# Fitting a minibinder to a cyanobacterial DUF218 domain

The surface covered here lies on a DUF218 domain-containing protein from Cyanobacteriota. It combines glycine-rich loops with neighbouring helices that display aromatic and charged side chains. A 63-residue minibinder lays its three-stranded sheet across this surface. All structures and binding effects described here come from computation, and none has been measured.

Target sequence: MLGLALLWLSRGWWWPAPPPAQLILVLGGDLARERRAAELAQQRGLPVVVSGGSNPEYAQWLFEQRQGLPPGQVQLDYRARDTLSNFTSLVDDLRRARIRHALLVTSSDHMERALLVGRIVAGSRGIHLTPVPVDCGDRCVPEGRRKVWSDGLRAALWVLSGRDLRGWAAAHLPGWLGPDGDPGSVPDRAER

Starting binder: QEFRNYSFYAYVDPDDPEAKRRVLREAEREYERLKRKYAGDADVILSVEEIDRNRIFVQIKPW

Predicted starting complex, target first:
Amino acid sequence: MLGLALLWLSRGWWWPAPPPAQLILVLGGDLARERRAAELAQQRGLPVVVSGGSNPEYAQWLFEQRQGLPPGQVQLDYRARDTLSNFTSLVDDLRRARIRHALLVTSSDHMERALLVGRIVAGSRGIHLTPVPVDCGDRCVPEGRRKVWSDGLRAALWVLSGRDLRGWAAAHLPGWLGPDGDPGSVPDRAER
Amino acid sequence: QEFRNYSFYAYVDPDDPEAKRRVLREAEREYERLKRKYAGDADVILSVEEIDRNRIFVQIKPW
Repeated sequence: MLGLALLWLSRGWWWPAPPPAQLILVLGGDLARERRAAELAQQRGLPVVVSGGSNPEYAQWLFEQRQGLPPGQVQLDYRARDTLSNFTSLVDDLRRARIRHALLVTSSDHMERALLVGRIVAGSRGIHLTPVPVDCGDRCVPEGRRKVWSDGLRAALWVLSGRDLRGWAAAHLPGWLGPDGDPGSVPDRAER
Repeated sequence: QEFRNYSFYAYVDPDDPEAKRRVLREAEREYERLKRKYAGDADVILSVEEIDRNRIFVQIKPW
């Protein structure tokens, strides 16, 4: 018992470090989040996924014209409707693409809730998230503890039910969640 | 799409110093209206980007 507790308490020292970051995941909201991601993508040479962000016209201008990123480095996804769905709509696509480490870009006032939810959902698929907070300045919106805990519970429930449902669906309904030919798939910016 | 209904481009005369202020005041009015509409349901975020001398992009997004 004591030996197992010591292993657990010291796990941060011997648990394998994540690989270098492979992706920038931006949670839509404040435009500053997307601006920071554009700078970071140029600096690090990393692909970007924007979940629930600004409209495609603005995003194309920001990433491709203003920041000069090549076409195809940024993917826009609009399936998310809340903090939880920012992760649940994308996590299996990221795993299939063999992403193990993403930079999570959101504003500092939202980061606590986003990390809690994201670490539950993305962590369930072996994906590590490193926070990159963006200063919200004078426009910070304090979040209540109840909202944070509620979203955490929703994320936990999704992991338990969504994993089982997706495994069953993949076994019995092949192609149900495929990126091609499924209207619910993640839209590619360079689509069709 | 519903979330696209909360963003727009505003075109301003760069030689009119009040044009930008009028756009920002209108954006604040819409922000307060949407904040009341979504009170208790979702937070609302106002953000503004000056694209060039003639264009301001305004986004008001329920979260």

Every substitution is in the binder, and each variant is compared with its parent, the best design up to that point.

## 1. S7Q

Predicted affinity is higher with S7Q. On the binder's first strand, serine only grazes target N55, whereas glutamine hydrogen-bonds to that residue and to the backbone of target S54. The longer side chain probably bridges a gap that serine cannot, although the pose also shifts. S7Q is carried forward.

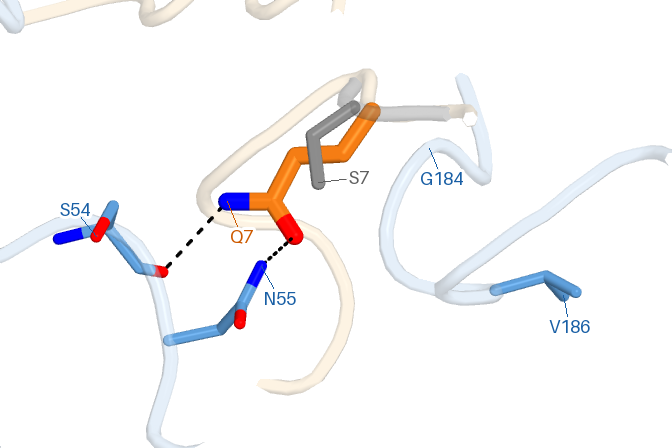
S7Q near target S54 and N55, with the old binder overlaid on the new pose, the old side chain gray, the new one orange and target residues blue. Dashes in these pictures mark polar contacts in a single prediction; a bond that most other predictions lack is treated as absent in the text.

## 2. Y9F and W63Q

Together, Y9F and W63Q give higher predicted affinity. On the first strand, F9 keeps tyrosine's packing against target E57 and adds Y58, while a backbone hydrogen bond to target R189 disappears.

At the binder's C-terminus, tryptophan rests on target G28 in the parent. In the shifted pose, glutamine instead hydrogen-bonds to target R33 and D109 and lies against H110. An amide can both donate and accept hydrogen bonds, which may suit this mixed-charge patch. Neither substitution is tested alone, and both are kept.

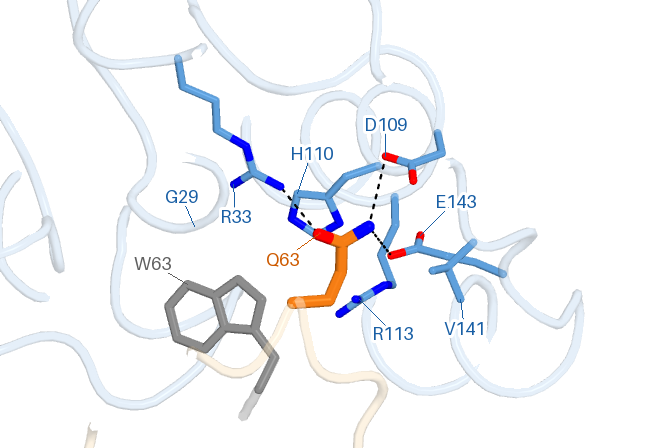
W63Q beside target R33, D109 and H110.

## 3. K61A

K61A raises predicted affinity. Lysine on the third strand touches target G29 and hydrogen-bonds to the backbone of G52 and G53; alanine retains only the G29 contact. The binder repositions, and its E2 and R4 reach target R81, the former through a salt bridge and the latter despite their like charges. A small side chain may let the sheet settle more comfortably against the glycine loops. This variant becomes the parent.

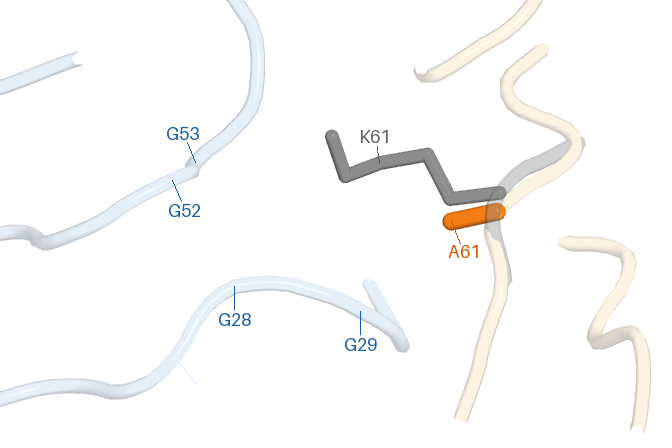
K61A facing target G28, G29, G52 and G53.

## 4. A61Y

With A61Y, predicted affinity is much lower. Tyrosine keeps alanine's contact with target G29, packs against D30 and bonds to its backbone. However, the pose moves, and binder I45 comes away from target D30. Alanine outperforms both lysine and tyrosine here, which suggests that space is limited, whatever extra contacts a big residue offers. A61 stays.

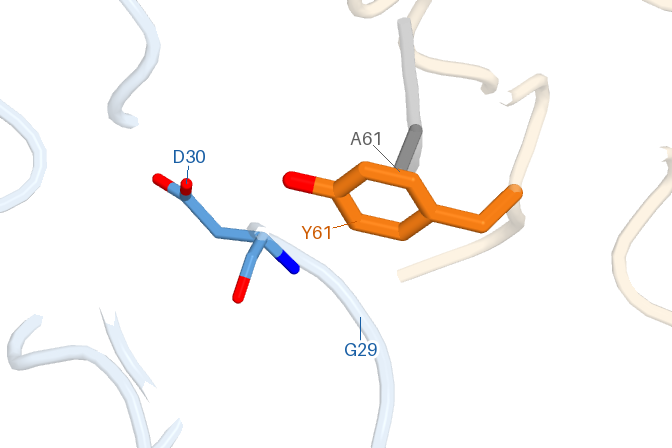
A61Y next to target G29 and D30.

## 5. D43N and Q59M

Predicted affinity rises when D43N and Q59M are combined. At loop position 43, asparagine preserves the packing on target V141 and removes a negative charge close to target E143.

On the third strand, Q59 touches target L31 and bonds to the G29 backbone. Methionine gives up that bond but lies across target G29, D30, L31 and S54. Less repulsion and broader packing are both plausible contributors, and they cannot be separated. The pair is carried forward, even though the salt bridge between binder E2 and target R81 is lost.

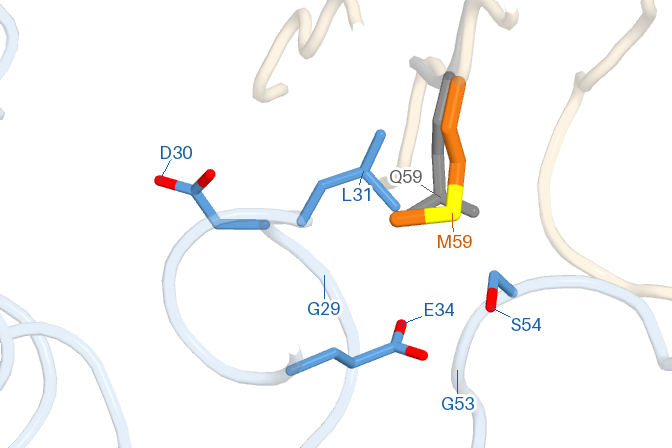
Q59M over target G29, D30, L31 and S54.

## 6. D16S and D41K

D16S with D41K leaves predicted affinity about the same. Loop position 16 has no lasting target contact as either residue. D41, in another loop, makes a backbone hydrogen bond to target K147 that vanishes with lysine as the pose shifts. That peripheral bond seems to matter little. The parent is retained.

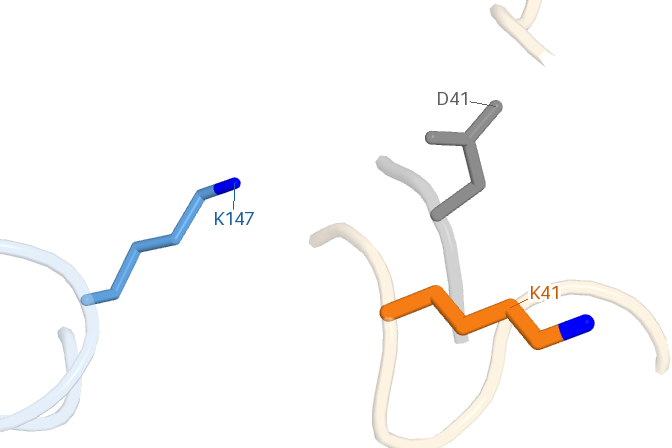
D41K and target K147.

## 7. E49K

Predicted affinity is far lower for E49K, and the complex can no longer be modelled with confidence. In the parent, this second-strand glutamate forms a salt bridge with target R35, hydrogen-bonds to Y58 and packs against Y58 and W61. Lysine would put a positive charge beside the arginine, likely turning attraction into repulsion. E49 is kept.

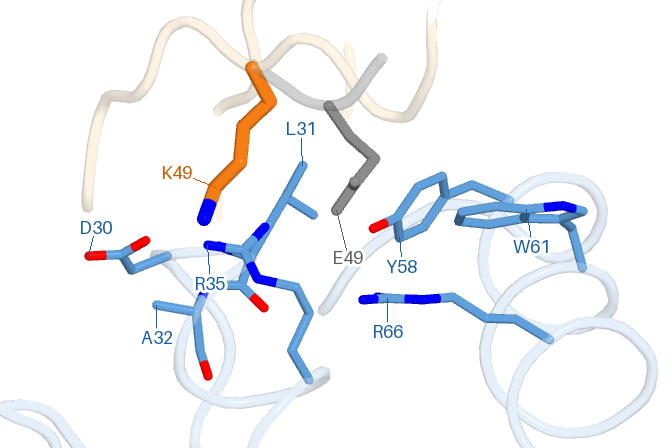
E49K overlaid on the parent's pose, near target R35, Y58, W61 and R66.

## 8. M59W

M59W lowers predicted affinity. Tryptophan covers the same target residues as methionine, plus G28 and G53. Yet the binder shifts, and its N5 loses hydrogen bonds to the backbone of target G52 and G53. The rigid indole may force a rearrangement that flexible methionine avoids. M59 remains.

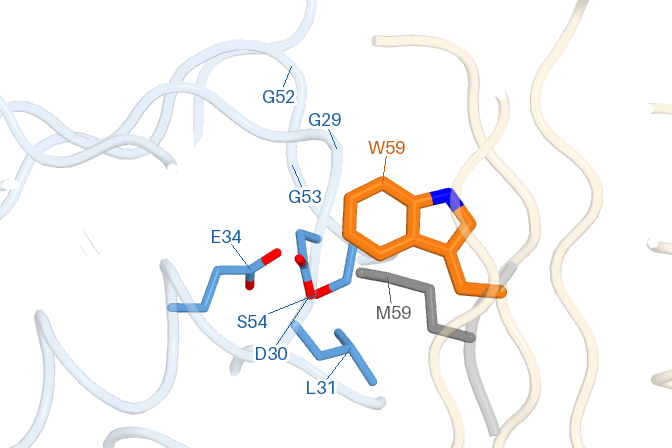
M59W among target G29, D30, L31, G53 and S54.

## 9. F57L

The F57L variant has lower predicted affinity. On the third strand, phenylalanine spans target L31, S54, N55 and Y58, while leucine reaches only L31 and Y58. Binder E49 also loses its hydrogen bond to target Y58 and its packing on W61. The broad ring appears to fill this spot better and may help support neighbouring contacts, so the parent stands.

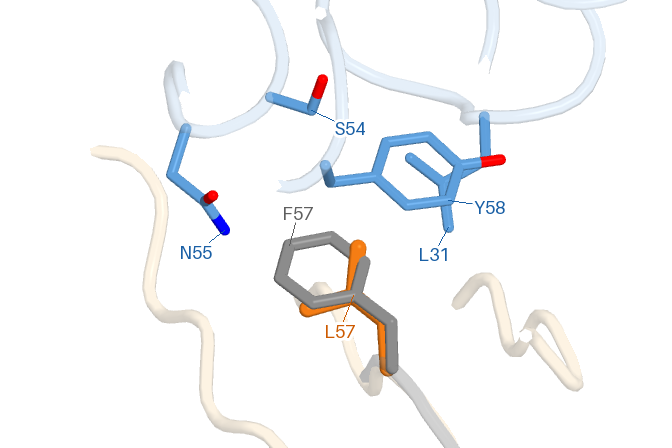
F57L against target L31, S54, N55 and Y58.

## 10. S47P

Predicted affinity drops sharply with S47P. This second-strand serine hydrogen-bonds to target D30 and the L31 backbone, and also packs on L31. Proline keeps only the packing, and binder N5 and M59 lose contacts with the glycine loops. Proline has neither a hydroxyl nor a backbone NH, so it probably both removes local bonds and distorts the strand. It is not adopted.

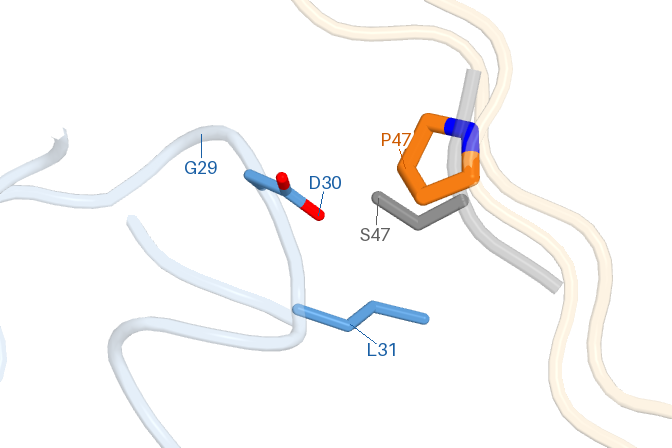
S47P beside target G29, D30 and L31.

## 11. V48M

V48M makes essentially no difference to predicted affinity. Valine only brushes target L31, and methionine does little more with L31 and R35, while binder S47 loses its bond to target D30. Side chains alternate along a strand, so position 48 probably points away from the face used by binder S47 and E49. The parent is unchanged.

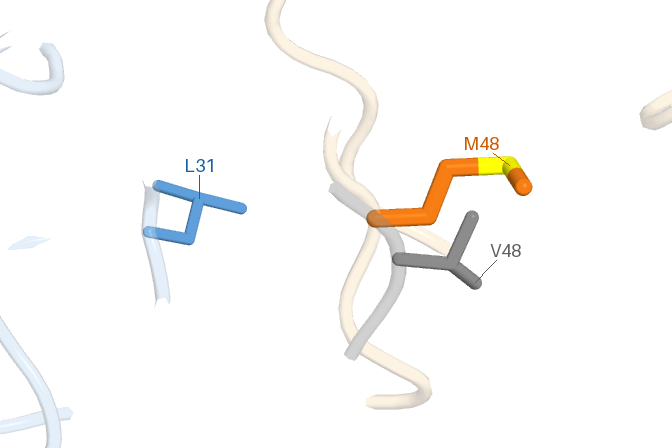
V48M near target L31.

## 12. D41E and I51F

Combining D41E and I51F gives lower predicted affinity. Glutamate at 41 loses the backbone bond to target K147 and only skims that residue. On the second strand, phenylalanine at 51 packs on target Y58 and W61, just as isoleucine does. The contacts offer no clear explanation; the ring may fit less well, but its effect is not isolated. Neither substitution is kept.

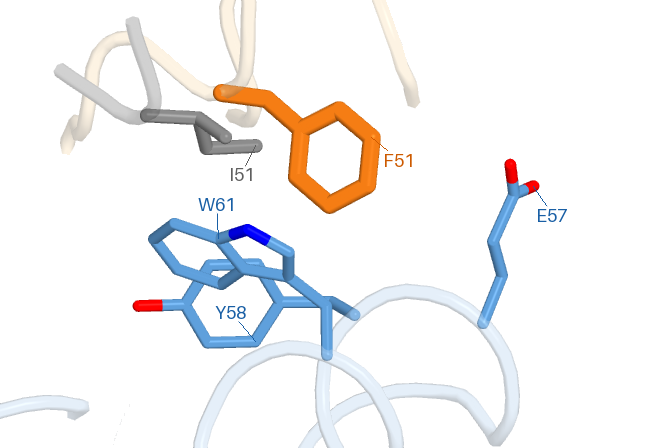
I51F alongside target Y58 and W61.

## 13. R4Y and Q63I

Predicted affinity is much lower for R4Y with Q63I. In the N-terminal loop, arginine packs on target R81 and bonds to its backbone, whereas tyrosine finds no steady partner. At the other end, isoleucine still touches target H110 but lacks the parent Q63's hydrogen bonds to target R33, E143 and the backbone bond with R113. Losing polar attachments at both ends likely explains the drop, in unknown proportions. The parent keeps both residues.

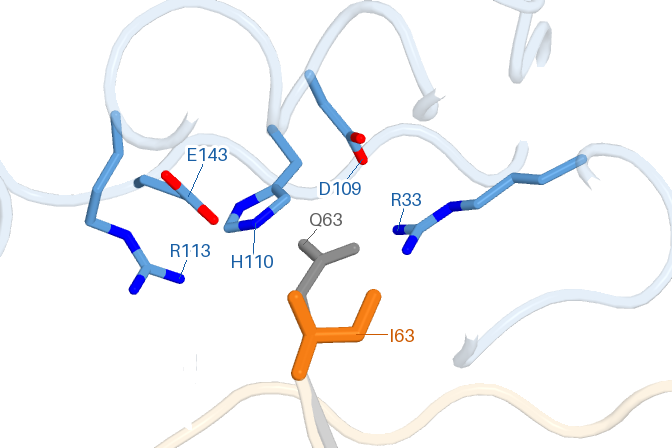
Q63I amid target R33, H110, R113 and E143.

## 14. F9H

With F9H, predicted affinity is about level with the parent's. Histidine packs on target E57 and Y58 as phenylalanine does, suggesting that a smaller, more polar ring serves equally well here. F9 stays.

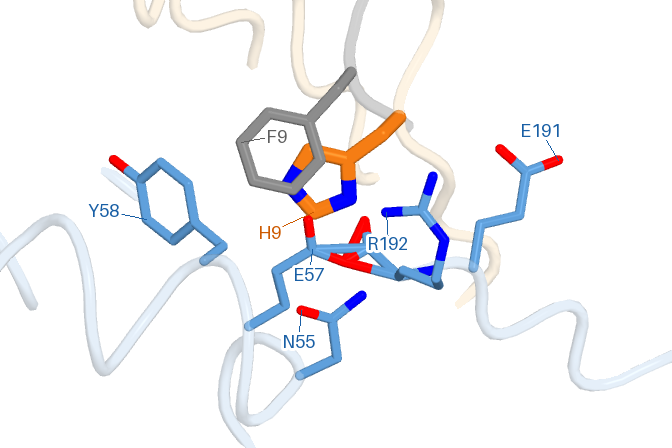
F9H next to target E57 and Y58.

## 15. Q1F and D41Y

Q1F and D41Y together leave predicted affinity largely unchanged. The binder's first residue loses a glancing contact with target Y78, and position 41 again loses its bond to target K147. Neither new ring settles on the target in the shifted pose, which fits the idea that these positions are peripheral. Neither is carried forward.

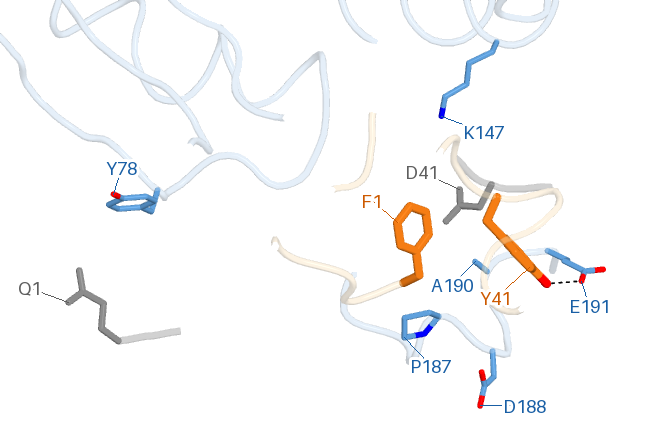
D41Y and Q1F, shown with target K147 and Y78.

## 16. Q7D and I51S

Predicted affinity falls steeply with Q7D and I51S, and no reliable pose emerges. In the parent, Q7 packs on target S54 and N55 and bonds to the N55 backbone, while I51 rests on target Y58 and W61. Aspartate is shorter than glutamine and cannot donate a side-chain hydrogen bond; serine offers little nonpolar surface to the aromatic pair. Either loss, or both, could be responsible. The parent is retained.

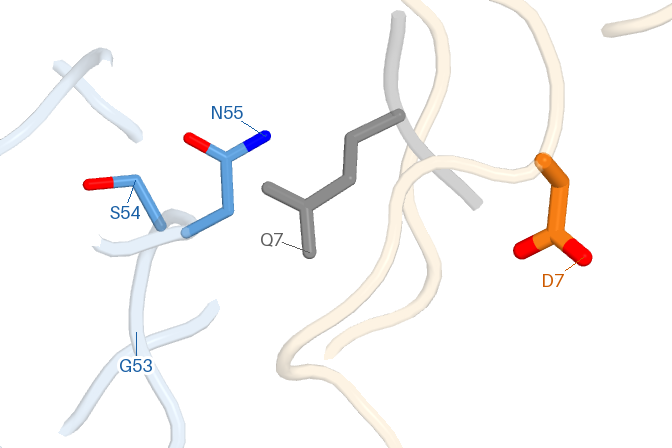
Q7D overlaid on the parent's pose, near target G53, S54 and N55.

## What this target favors

The best design overall is variant 5, carrying S7Q, Y9F, D43N, Q59M, K61A and W63Q. Its predicted affinity is far higher than the starting binder's, and its interface is modelled with confidence.

Final binder: QEFRNYQFFAYVDPDDPEAKRRVLREAEREYERLKRKYAGDANVILSVEEIDRNRIFVMIAPQ

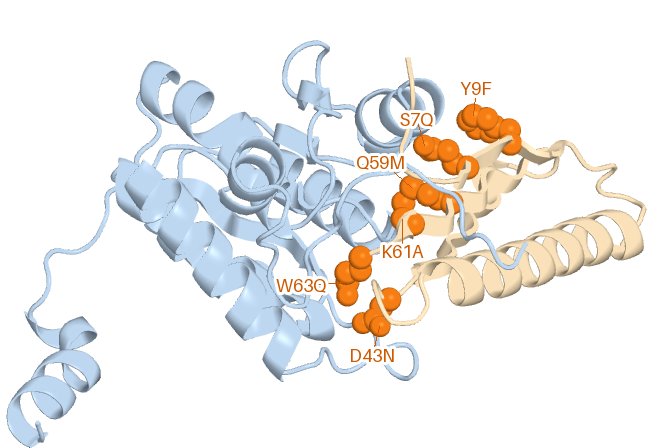
The final complex, with the target pale blue, the binder pale orange and side chains that differ from the start as orange spheres.

Along the binder's sheet, the predictions favor an acidic residue at 49 facing target R35, serine at 47 bonding to target D30 and L31, and phenylalanine at 57 between target L31 and Y58. Glutamine at 7 suits target S54 and N55. Against the glycine loops, a small residue at 61 fares best, and methionine at 59 beats tryptophan.

Evidence from paired substitutions is less direct, but it supports isoleucine at 51 on target Y58 and W61, a neutral residue at 43 near target E143, and hydrogen-bonding side chains at 4 and 63. Position 9 accepts phenylalanine or histidine, while 1, 16, 41 and 48 appear to offer little gain.

The predictions disfavor a positive charge at 49, proline at 47, a smaller leucine at 57 and bulky rings at 59 or 61, even when those rings touch more of the target.